# A nanobody against a cyanobacterial thiol-disulfide isomerase

A glutamine on one of the target's helices sat where two nanobody loops met, hydrogen bonding to the backbone of each. The target was a thiol-disulfide isomerase from Cyanophyceae, and the site extended from this helix to the edge of a neighbouring strand. Every structure and binding outcome described here was predicted by computer, not measured.

Target sequence: MSIFDRKSQPPSSHQSPNQEVLDYLAKQEMETYVLRLYVASNSLRSMRAIQRIQKLCEERLPGRYELEIVDIYQDPERLEQDQVFAVPTLIKQLPPPLQRLIGDMTDMDKLISCLDI

Starting nanobody: DVQLVESGGGLVQPGGSLRLSCAASGRTLFPLKHGWFRQAPGKAREFVVAIRTFAPPKDAVSLEGRFTISRDNAKNTVYLQINSLRPEDTAVYYCASSFRITRRHKLEEDEVLYWGQGTLVTVSS

The predicted pose of the binder on its target:
Amino acid sequence: MSIFDRKSQPPSSHQSPNQEVLDYLAKQEMETYVLRLYVASNSLRSMRAIQRIQKLCEERLPGRYELEIVDIYQDPERLEQDQVFAVPTLIKQLPPPLQRLIGDMTDMDKLISCLDI
Amino acid sequence: DVQLVESGGGLVQPGGSLRLSCAASGRTLFPLKHGWFRQAPGKAREFVVAIRTFAPPKDAVSLEGRFTISRDNAKNTVYLQINSLRPEDTAVYYCASSFRITRRHKLEEDEVLYWGQGTLVTVSS
């Protein structure tokens, strides 16, 4: 019965190191938001929008998001490619569906609702 | 159009401390993260520590407990406090800025948009 200890010893409710890794990977894959914020780098409106979005993501999506800031003065071709017509504009690429929010990012309830976060 | 300027390097004895500064000037860009890298003679440049710009200071990361990053957003400046210096800490220290947040804890070199020119820290008796 020495190998029988495997048969008579059901899995513990205590998580194993392998289960902790598997749980982490599953959470990471299922919950990652990919966001892009288009801004104008010489604008207080843009600085405030960046701050609001990073704060929102840290509060609602800790460890579950990627965020890129796109400055229209450094990469103006990105506007046409992403069909961005005004700044600030926030785009949620993932999870589907794609969402676009235009404005100063001041309405947190609207942001949470539209981004489904 | 953004310049990162490091300062505070120099010659120091083993066991000493230094505080490095990195000030940003020129047209203001809104980075999401700042970090420090270092390059010892004959070695590849390596990540030291990073901090998020608009998140609480508790995101400051200390390698080995001897390296602490902090920020002063009003001055557009980040700092690296290096304590208990050892000869192997001799390196050029580089400031870096990124406009991306990823799920990875450390700052990758391909995420860096702006680099400073570096400040030399020499640890010898």

Residues are numbered sequentially along each chain, not by an antibody scheme. At the start, the binder's CDR1 and CDR2 covered the target helix from Met47 to Glu58, including that glutamine, Gln54. CDR3 ran alongside the target strand from Tyr65 to Ile69. Each mutant was made from the running best and compared with it.

## CDR1 and CDR2 on the helix

Two mutations were made to the binder's CDR1, Phe30Tyr and Leu32Trp, and the predicted outcome for binding was a steep decline. Phe30 had rested against the target's Ser41, Met47 and Ile50. Leu32 had fitted among the target's Gln54, Leu67 and Ile69, with its backbone hydrogen bonded to Gln54. The mutant could not be placed reliably on the target. Tryptophan may have been too bulky for the space between helix and strand, although neither mutation was tested alone.

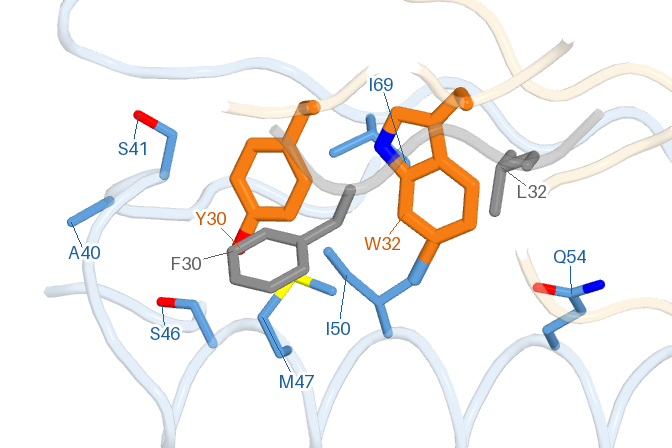
Phe30Tyr and Leu32Trp near the target's Ser41, Met47, Ile50, Gln54 and Ile69, with old side chains in gray, new ones in orange and target residues in blue. The close-ups each come from a single predicted structure, whose polar contacts are dashed; only those that persist from model to model count as bonds in the text.

In the model, Arg52Lys in CDR2 appeared to leave the binder better at binding the target. Like the arginine, the lysine lay against the target's Glu58 and formed a salt bridge with it. Elsewhere, binder Leu29 gained a contact with target Asp71. The smaller charged group may have suited the space better, but the unchanged local contacts did not explain the gain. This mutant became the running best.

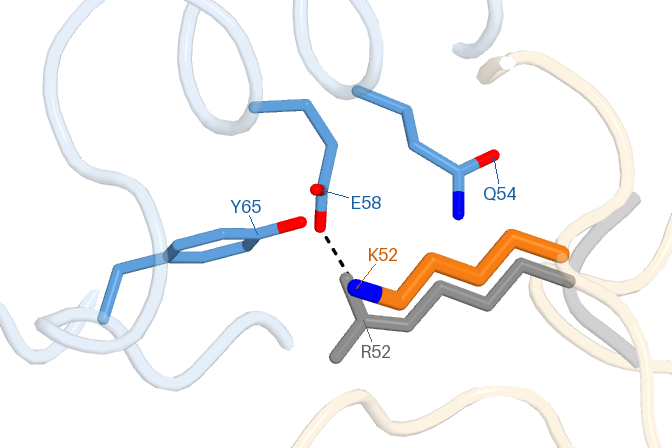
Arg52Lys beside the target's Gln54, Glu58 and Tyr65.

## The helix face and the strand edge

With Phe30Leu, Arg100Lys and Ile101Val made together, binding would probably be improved, according to the prediction. Leu30 only grazed the target's Met47, on which the phenylalanine had rested, and Lys100 kept the contact with target Glu68. Val101 retained the contact with target Tyr65 and the backbone hydrogen bond to Leu67, though it no longer nestled against that leucine. Binder Leu29 exchanged target Asp71 for Ile50, and binder Thr102 met target Glu66. Valine favors extended backbones and may have suited the strand pairing, but no single mutation could be credited. All three were carried forward.

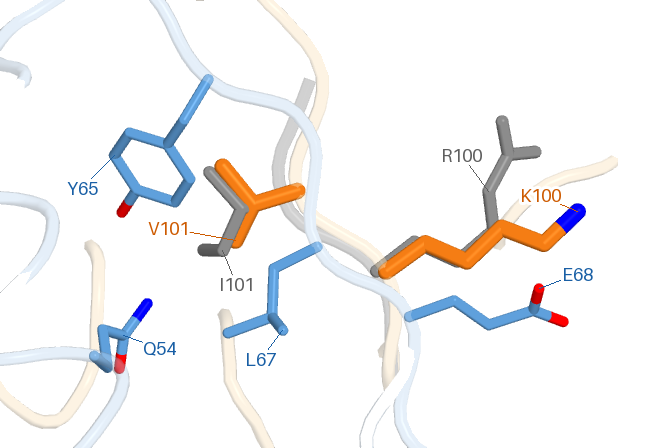
Ile101Val and Arg100Lys with the target's Gln54, Tyr65, Leu67 and Glu68.

Phe54Val was introduced into CDR2, and the computed result was a decline in binding. The ring had spanned Ile50, Gln51 and Gln54 on the target helix, while its backbone hydrogen bonded to Gln54. Valine reached only the target's Gln54 and Lys55 and lost the hydrogen bond. In CDR1, Leu30 picked up target Gln51 and Leu29 left target Met47. A short, branched side chain probably could not cover as much of the helix as the ring had.

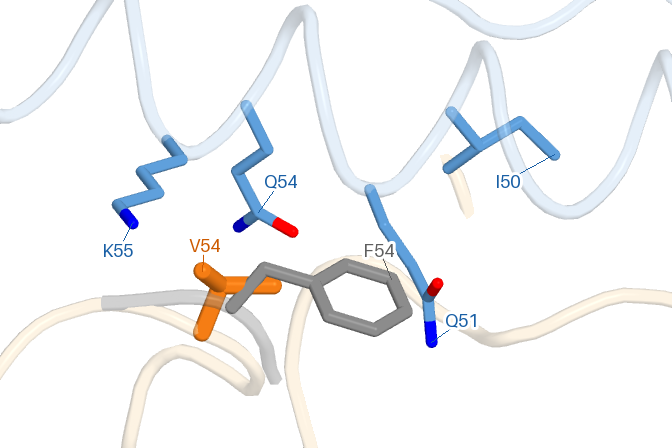
Phe54Val against the target's Ile50, Gln51, Gln54 and Lys55.

As modelled, Leu32Asp with Leu113Asp left the binder far worse at binding the target. No dependable bound arrangement emerged. Binder Leu113 had only brushed target Gln74, whereas Leu32 had sat against the target's Gln54, Leu67 and Ile69. The cost of burying a carboxylate beside two hydrophobic side chains made position 32 the likelier cause, though the pair was not separated.

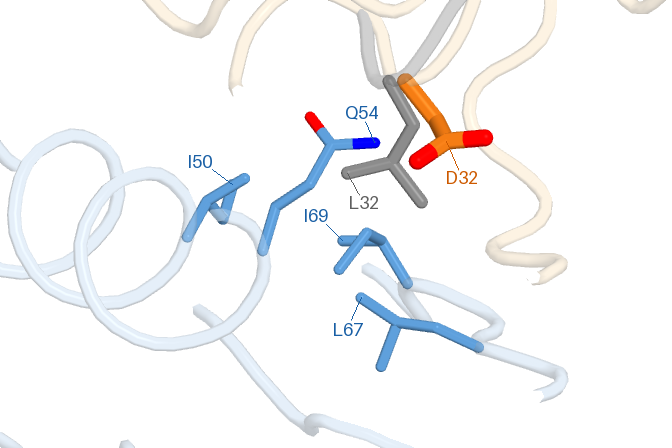
Leu32Asp laid onto the earlier design's pose, among the target's Ile50, Gln54, Leu67 and Ile69.

If Phe54Glu, Phe99Lys and Arg103Gly were combined, binding would be expected to suffer badly. The glutamate replaced the ring on the helix and brought a negative charge close to the target's Glu58. Binder Phe99 had lain against target Ile69 and paired with its backbone, but Lys99 merely skimmed Glu68 and Ile69. Glycine gave up Arg103's hydrogen bonds to the target's Thr32 and to the backbone of its Glu29 and Gly63. The whole binder shifted, with its Pro31 taking over from Leu29 on the helix. Three parts of the interface changed at once, so the blame could not be divided.

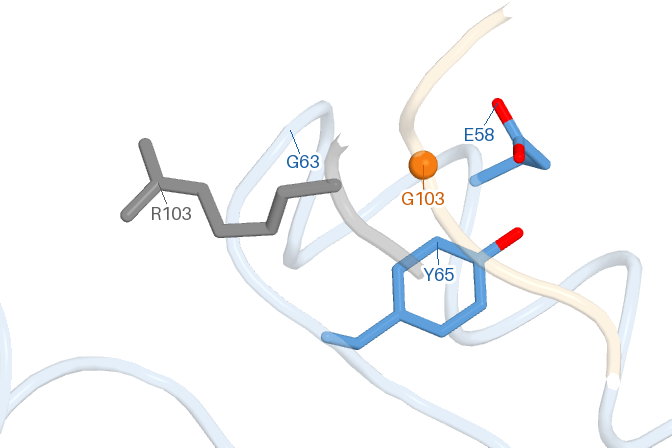
Arg103Gly near the target's Glu58, Gly63 and Tyr65, with the old binder laid onto the new pose.

## CDR3 along the strand and nearby loops

The binder received Thr102Arg and Glu108Arg, and the predicted outcome was an improvement in binding. Arg102 lay against the target's Glu66 as the threonine had, and position 108 made no lasting target contact before or after. The contacts therefore did not account for the gain. One possibility was that added positive charge suited a strand carrying the target's Glu66 and Glu68, although no new salt bridge appeared. Both mutations joined the running best.

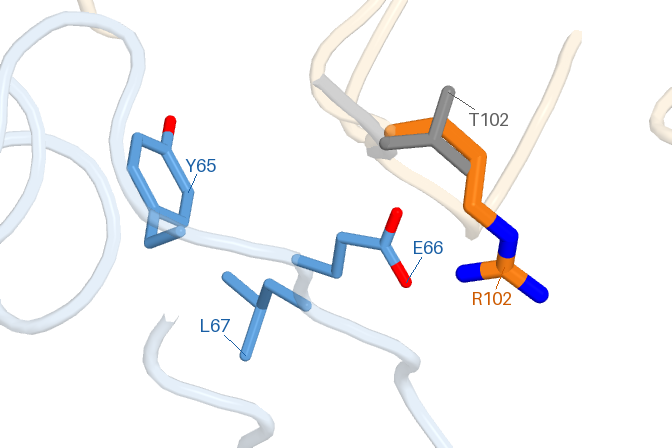
Thr102Arg beside the target's Tyr65, Glu66 and Leu67.

In the model, Phe54Val, Phe99Tyr and Arg103Ala together appeared to make the binder much worse at binding. Val54 touched only the target's Gln54, while Tyr99 preserved the interactions with target Ile69. Arg103 had been hydrogen bonded to the target's Thr32 and to the backbone of its Gln28 and Gly63, and alanine replaced these bonds with a backbone pairing to target Tyr65. Binder Arg102 gained a salt bridge to target Glu66, but Leu29 and Ala55 lost their contacts with the target's Met47 and Glu58, respectively. The lost contacts pointed toward the two shortened side chains.

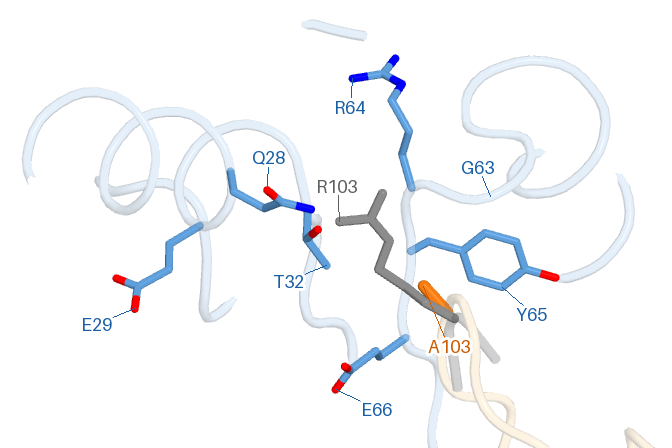
Arg103Ala in the triple mutant, with the target's Gln28, Thr32, Gly63, Tyr65 and Glu66.

With Arg103Ala alone, the prediction was that binding would be severely compromised. Alanine made only glancing contact with the target's Gly63, Tyr65 and Glu66, and the hydrogen bonds to Gln28, Thr32 and Gly63 were gone. This mutant isolated the arginine's importance. Its length and its several hydrogen bond donors probably let it bridge two separate stretches of the target chain, which a methyl group could not do.

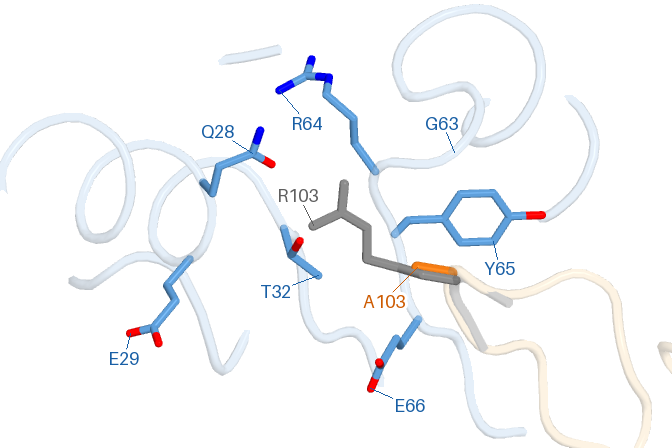
Arg103Ala alone, near the target's Gln28, Thr32, Gly63 and Tyr65.

Phe99Tyr was made on its own, and the outcome for predicted binding was essentially no change. Tyrosine lay against the target's Ile69 and kept the backbone hydrogen bond to it, just as phenylalanine had. The added hydroxyl seemed neither to find a partner nor to get in the way. The running best kept Phe99.

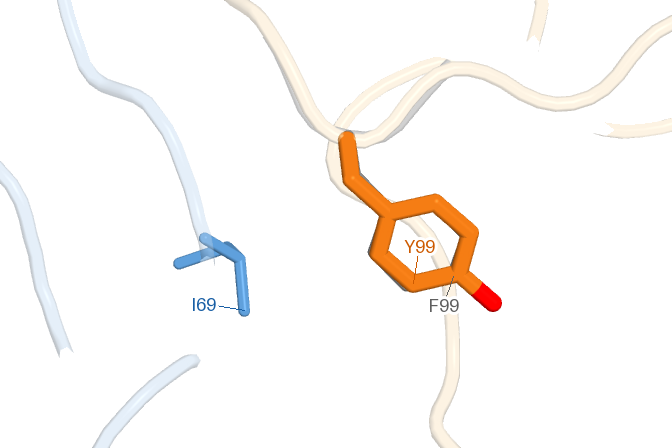
Phe99Tyr beside the target's Ile69.

As modelled, Phe99Tyr paired with Lys106Ile left the binder far worse at binding the target. Tyr99 again held on to target Ile69, and neither lysine nor isoleucine at binder position 106 touched the target consistently. Because the tyrosine had been neutral alone, suspicion fell on Lys106Ile or on the combination. The contacts offered no explanation, though a change in the shape or charge of CDR3 was conceivable.

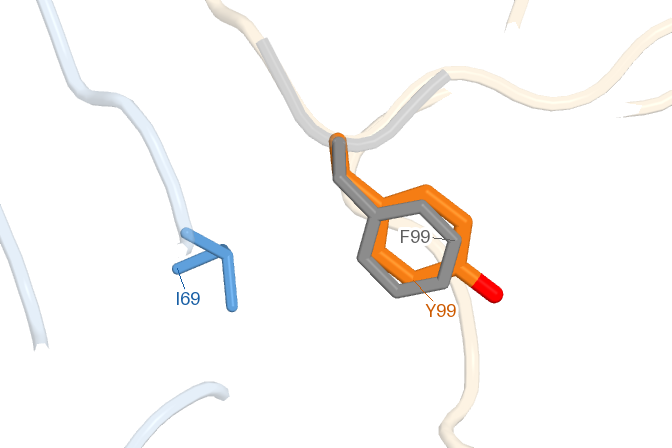
Phe99Tyr in the double mutant, beside the target's Ile69.

## CDR2 and the loops on either side

If Phe54Val were made alone in this running best, binding would probably be compromised, the model indicated. Valine kept a contact with the target's Gln54 but lost Ile50, Gln51 and the backbone hydrogen bond. CDR1 adjusted, with Leu29 leaving target Met47 for Val39 and Asp71, and Leu30 reaching target Gln51. As in the earlier background, new CDR1 contacts apparently could not make up for the ring.

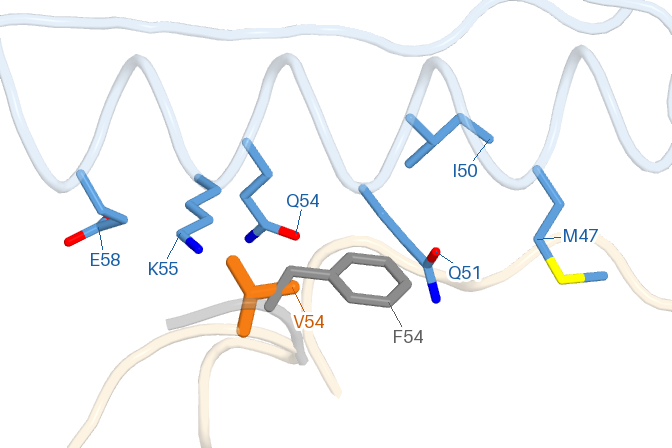
Phe54Val over the target's Met47, Ile50, Gln51 and Gln54.

Leu29Asp, Phe54Val and Arg103Ala were made together, and the computed outcome was a large decline in binding. Leu29 had touched the target's Ser41, Met47 and Ile50, but aspartate, a poor match for this largely nonpolar patch, kept only Met47. Val54 met only target Gln54. Ala103 touched target Gly63 and paired with the Tyr65 backbone, without the arginine's hydrogen bonds. Binder Ala55 and Phe99 also stopped resting on the target's Glu58 and Ile69. A new contact from binder Arg27 to target Ser41 and a salt bridge from Arg102 to target Glu66 evidently did not compensate.

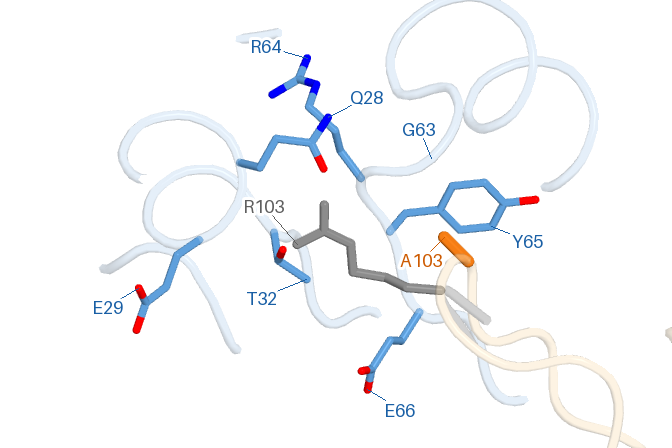
Arg103Ala among the target's Gln28, Thr32, Gly63, Tyr65 and Glu66.

In the model, Phe54Val with Phe99Tyr appeared to leave the binder much worse at binding. Val54 was again reduced to touching target Gln54, CDR1 rearranged as it had for the valine alone, and Tyr99 stayed on target Ile69. In addition, binder Arg103 lost its hydrogen bond to the backbone of target Gln28. That loss might have contributed to a drop larger than the valine caused alone. A mutation that was neutral by itself was thus not necessarily harmless in combination.

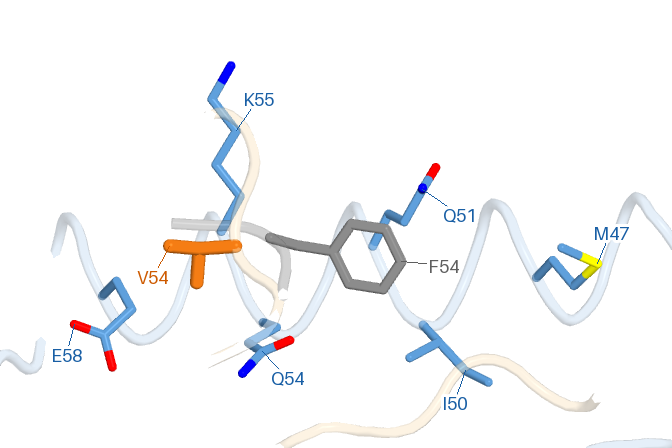
Phe54Val in the double mutant, with the target's Ile50, Gln51, Gln54 and Lys55.

Were Phe54Val and Arg103Ala combined, binding would be expected to weaken greatly. Valine touched the target's Gln51 and Gln54 this time, but it lacked the Ile50 contact and the hydrogen bond. Ala103 hardly reached the target's Gly63, Tyr65 and Glu66. Binder Leu29 and Leu30 gained contacts with target Val39 and Gln51, respectively. Each mutation had been unfavorable alone, and together they presumably loosened both CDR2 and CDR3.

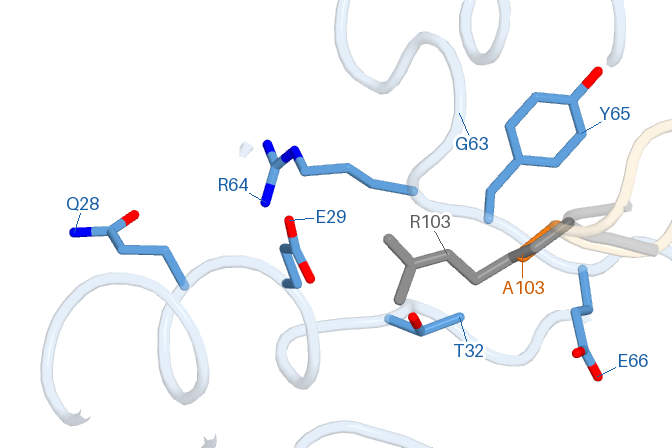
Arg103Ala in the double mutant, near the target's Thr32, Gly63, Tyr65 and Glu66.

The binder was given Arg27Tyr, Phe54Ala and Tyr114Asp, and the predicted result was a sharp decline in binding. Tyr27 came lightly against target Met47, whereas the arginine had had no regular partner. Ala54 kept both the contact and the backbone hydrogen bond with target Gln54 but lost Ile50 and Gln51. Asp114 gave up the tyrosine's hydrogen bond to target Gln74. In CDR1, Thr28 met target Asn42, and Leu29 moved from target Met47 to Val39 and Asp71. The loss of either aromatic residue could have mattered, and this mutant did not distinguish them.

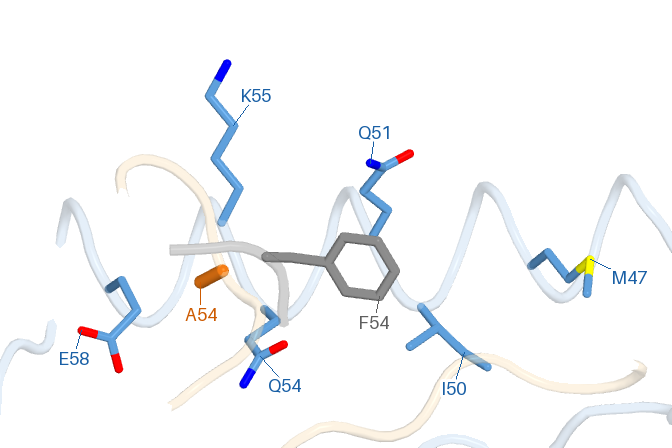
Phe54Ala over the target's Met47, Ile50, Gln51 and Gln54.

As modelled, Leu32Tyr, Phe54Leu and Arg103Asn left the binder far worse at binding the target. Its placement was too uncertain for new contacts to be read. Tyrosine may have crowded the space by the target's Leu67 and Ile69, leucine offered the helix less surface than the ring, and asparagine was probably too short to bridge the target's Thr32 and Gly63. Their separate effects remained unknown.

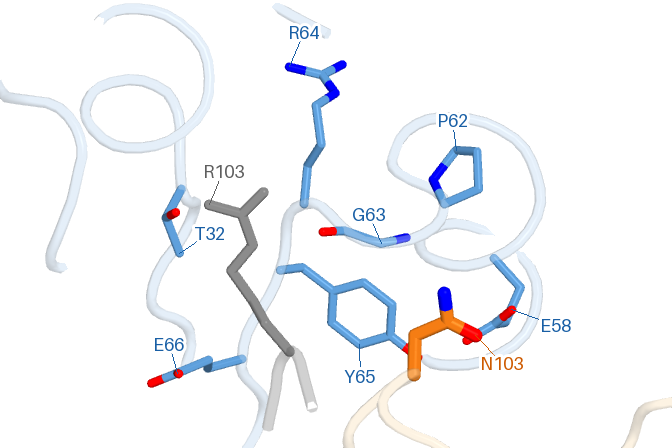
Arg103Asn laid onto the earlier design's pose, near the target's Thr32, Gly63, Arg64 and Tyr65.

## The whole interface

The best design overall carried Phe30Leu, Arg52Lys, Arg100Lys, Ile101Val, Thr102Arg and Glu108Arg. It was predicted to bind far better than the starting nanobody, and its interface was modelled with confidence.

Final nanobody: DVQLVESGGGLVQPGGSLRLSCAASGRTLLPLKHGWFRQAPGKAREFVVAIKTFAPPKDAVSLEGRFTISRDNAKNTVYLQINSLRPEDTAVYYCASSFKVRRRHKLREDEVLYWGQGTLVTVSS

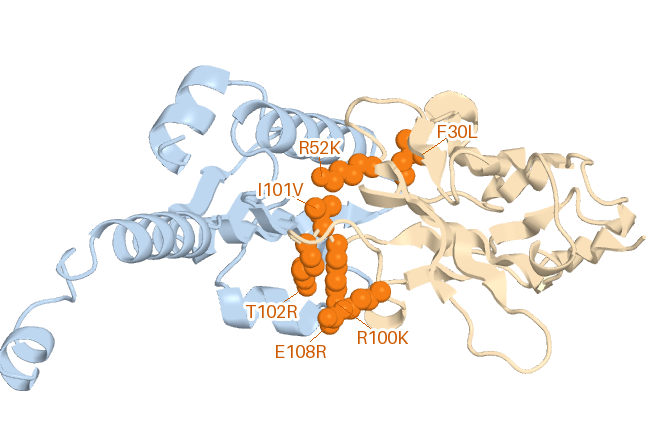
The final complex, with the target in pale blue, the binder in pale orange and the side chains that differ from the start as orange spheres.

On the target helix, the predictions favored an aromatic ring at binder position 54, covering the target's Ile50, Gln51 and Gln54, and a lysine at 52 paired with target Glu58. The preferred CDR1 was aliphatic, with Leu29 and Leu30 around target Met47 and Leu32 between helix and strand, although the evidence there came only from combined mutations.

Along the strand, they favored backbone pairing from binder positions 99 and 101 to the target's Ile69 and Leu67, with an aromatic residue at 99 and a branched hydrophobic one at 101. Basic side chains at 100 and 102 faced the target's Glu68 and Glu66, and binder Tyr114 hydrogen bonded to target Gln74. Single mutations gave the clearest support for keeping the binder's Phe54 and, above all, Arg103, which reached the target's Gln28, Thr32 and Gly63.

The predictions argued against shortening either of those two residues. Less directly, they disfavored a bulky aromatic at binder position 32, isoleucine in place of Lys106, and new acidic side chains facing the target's nonpolar patches or glutamates.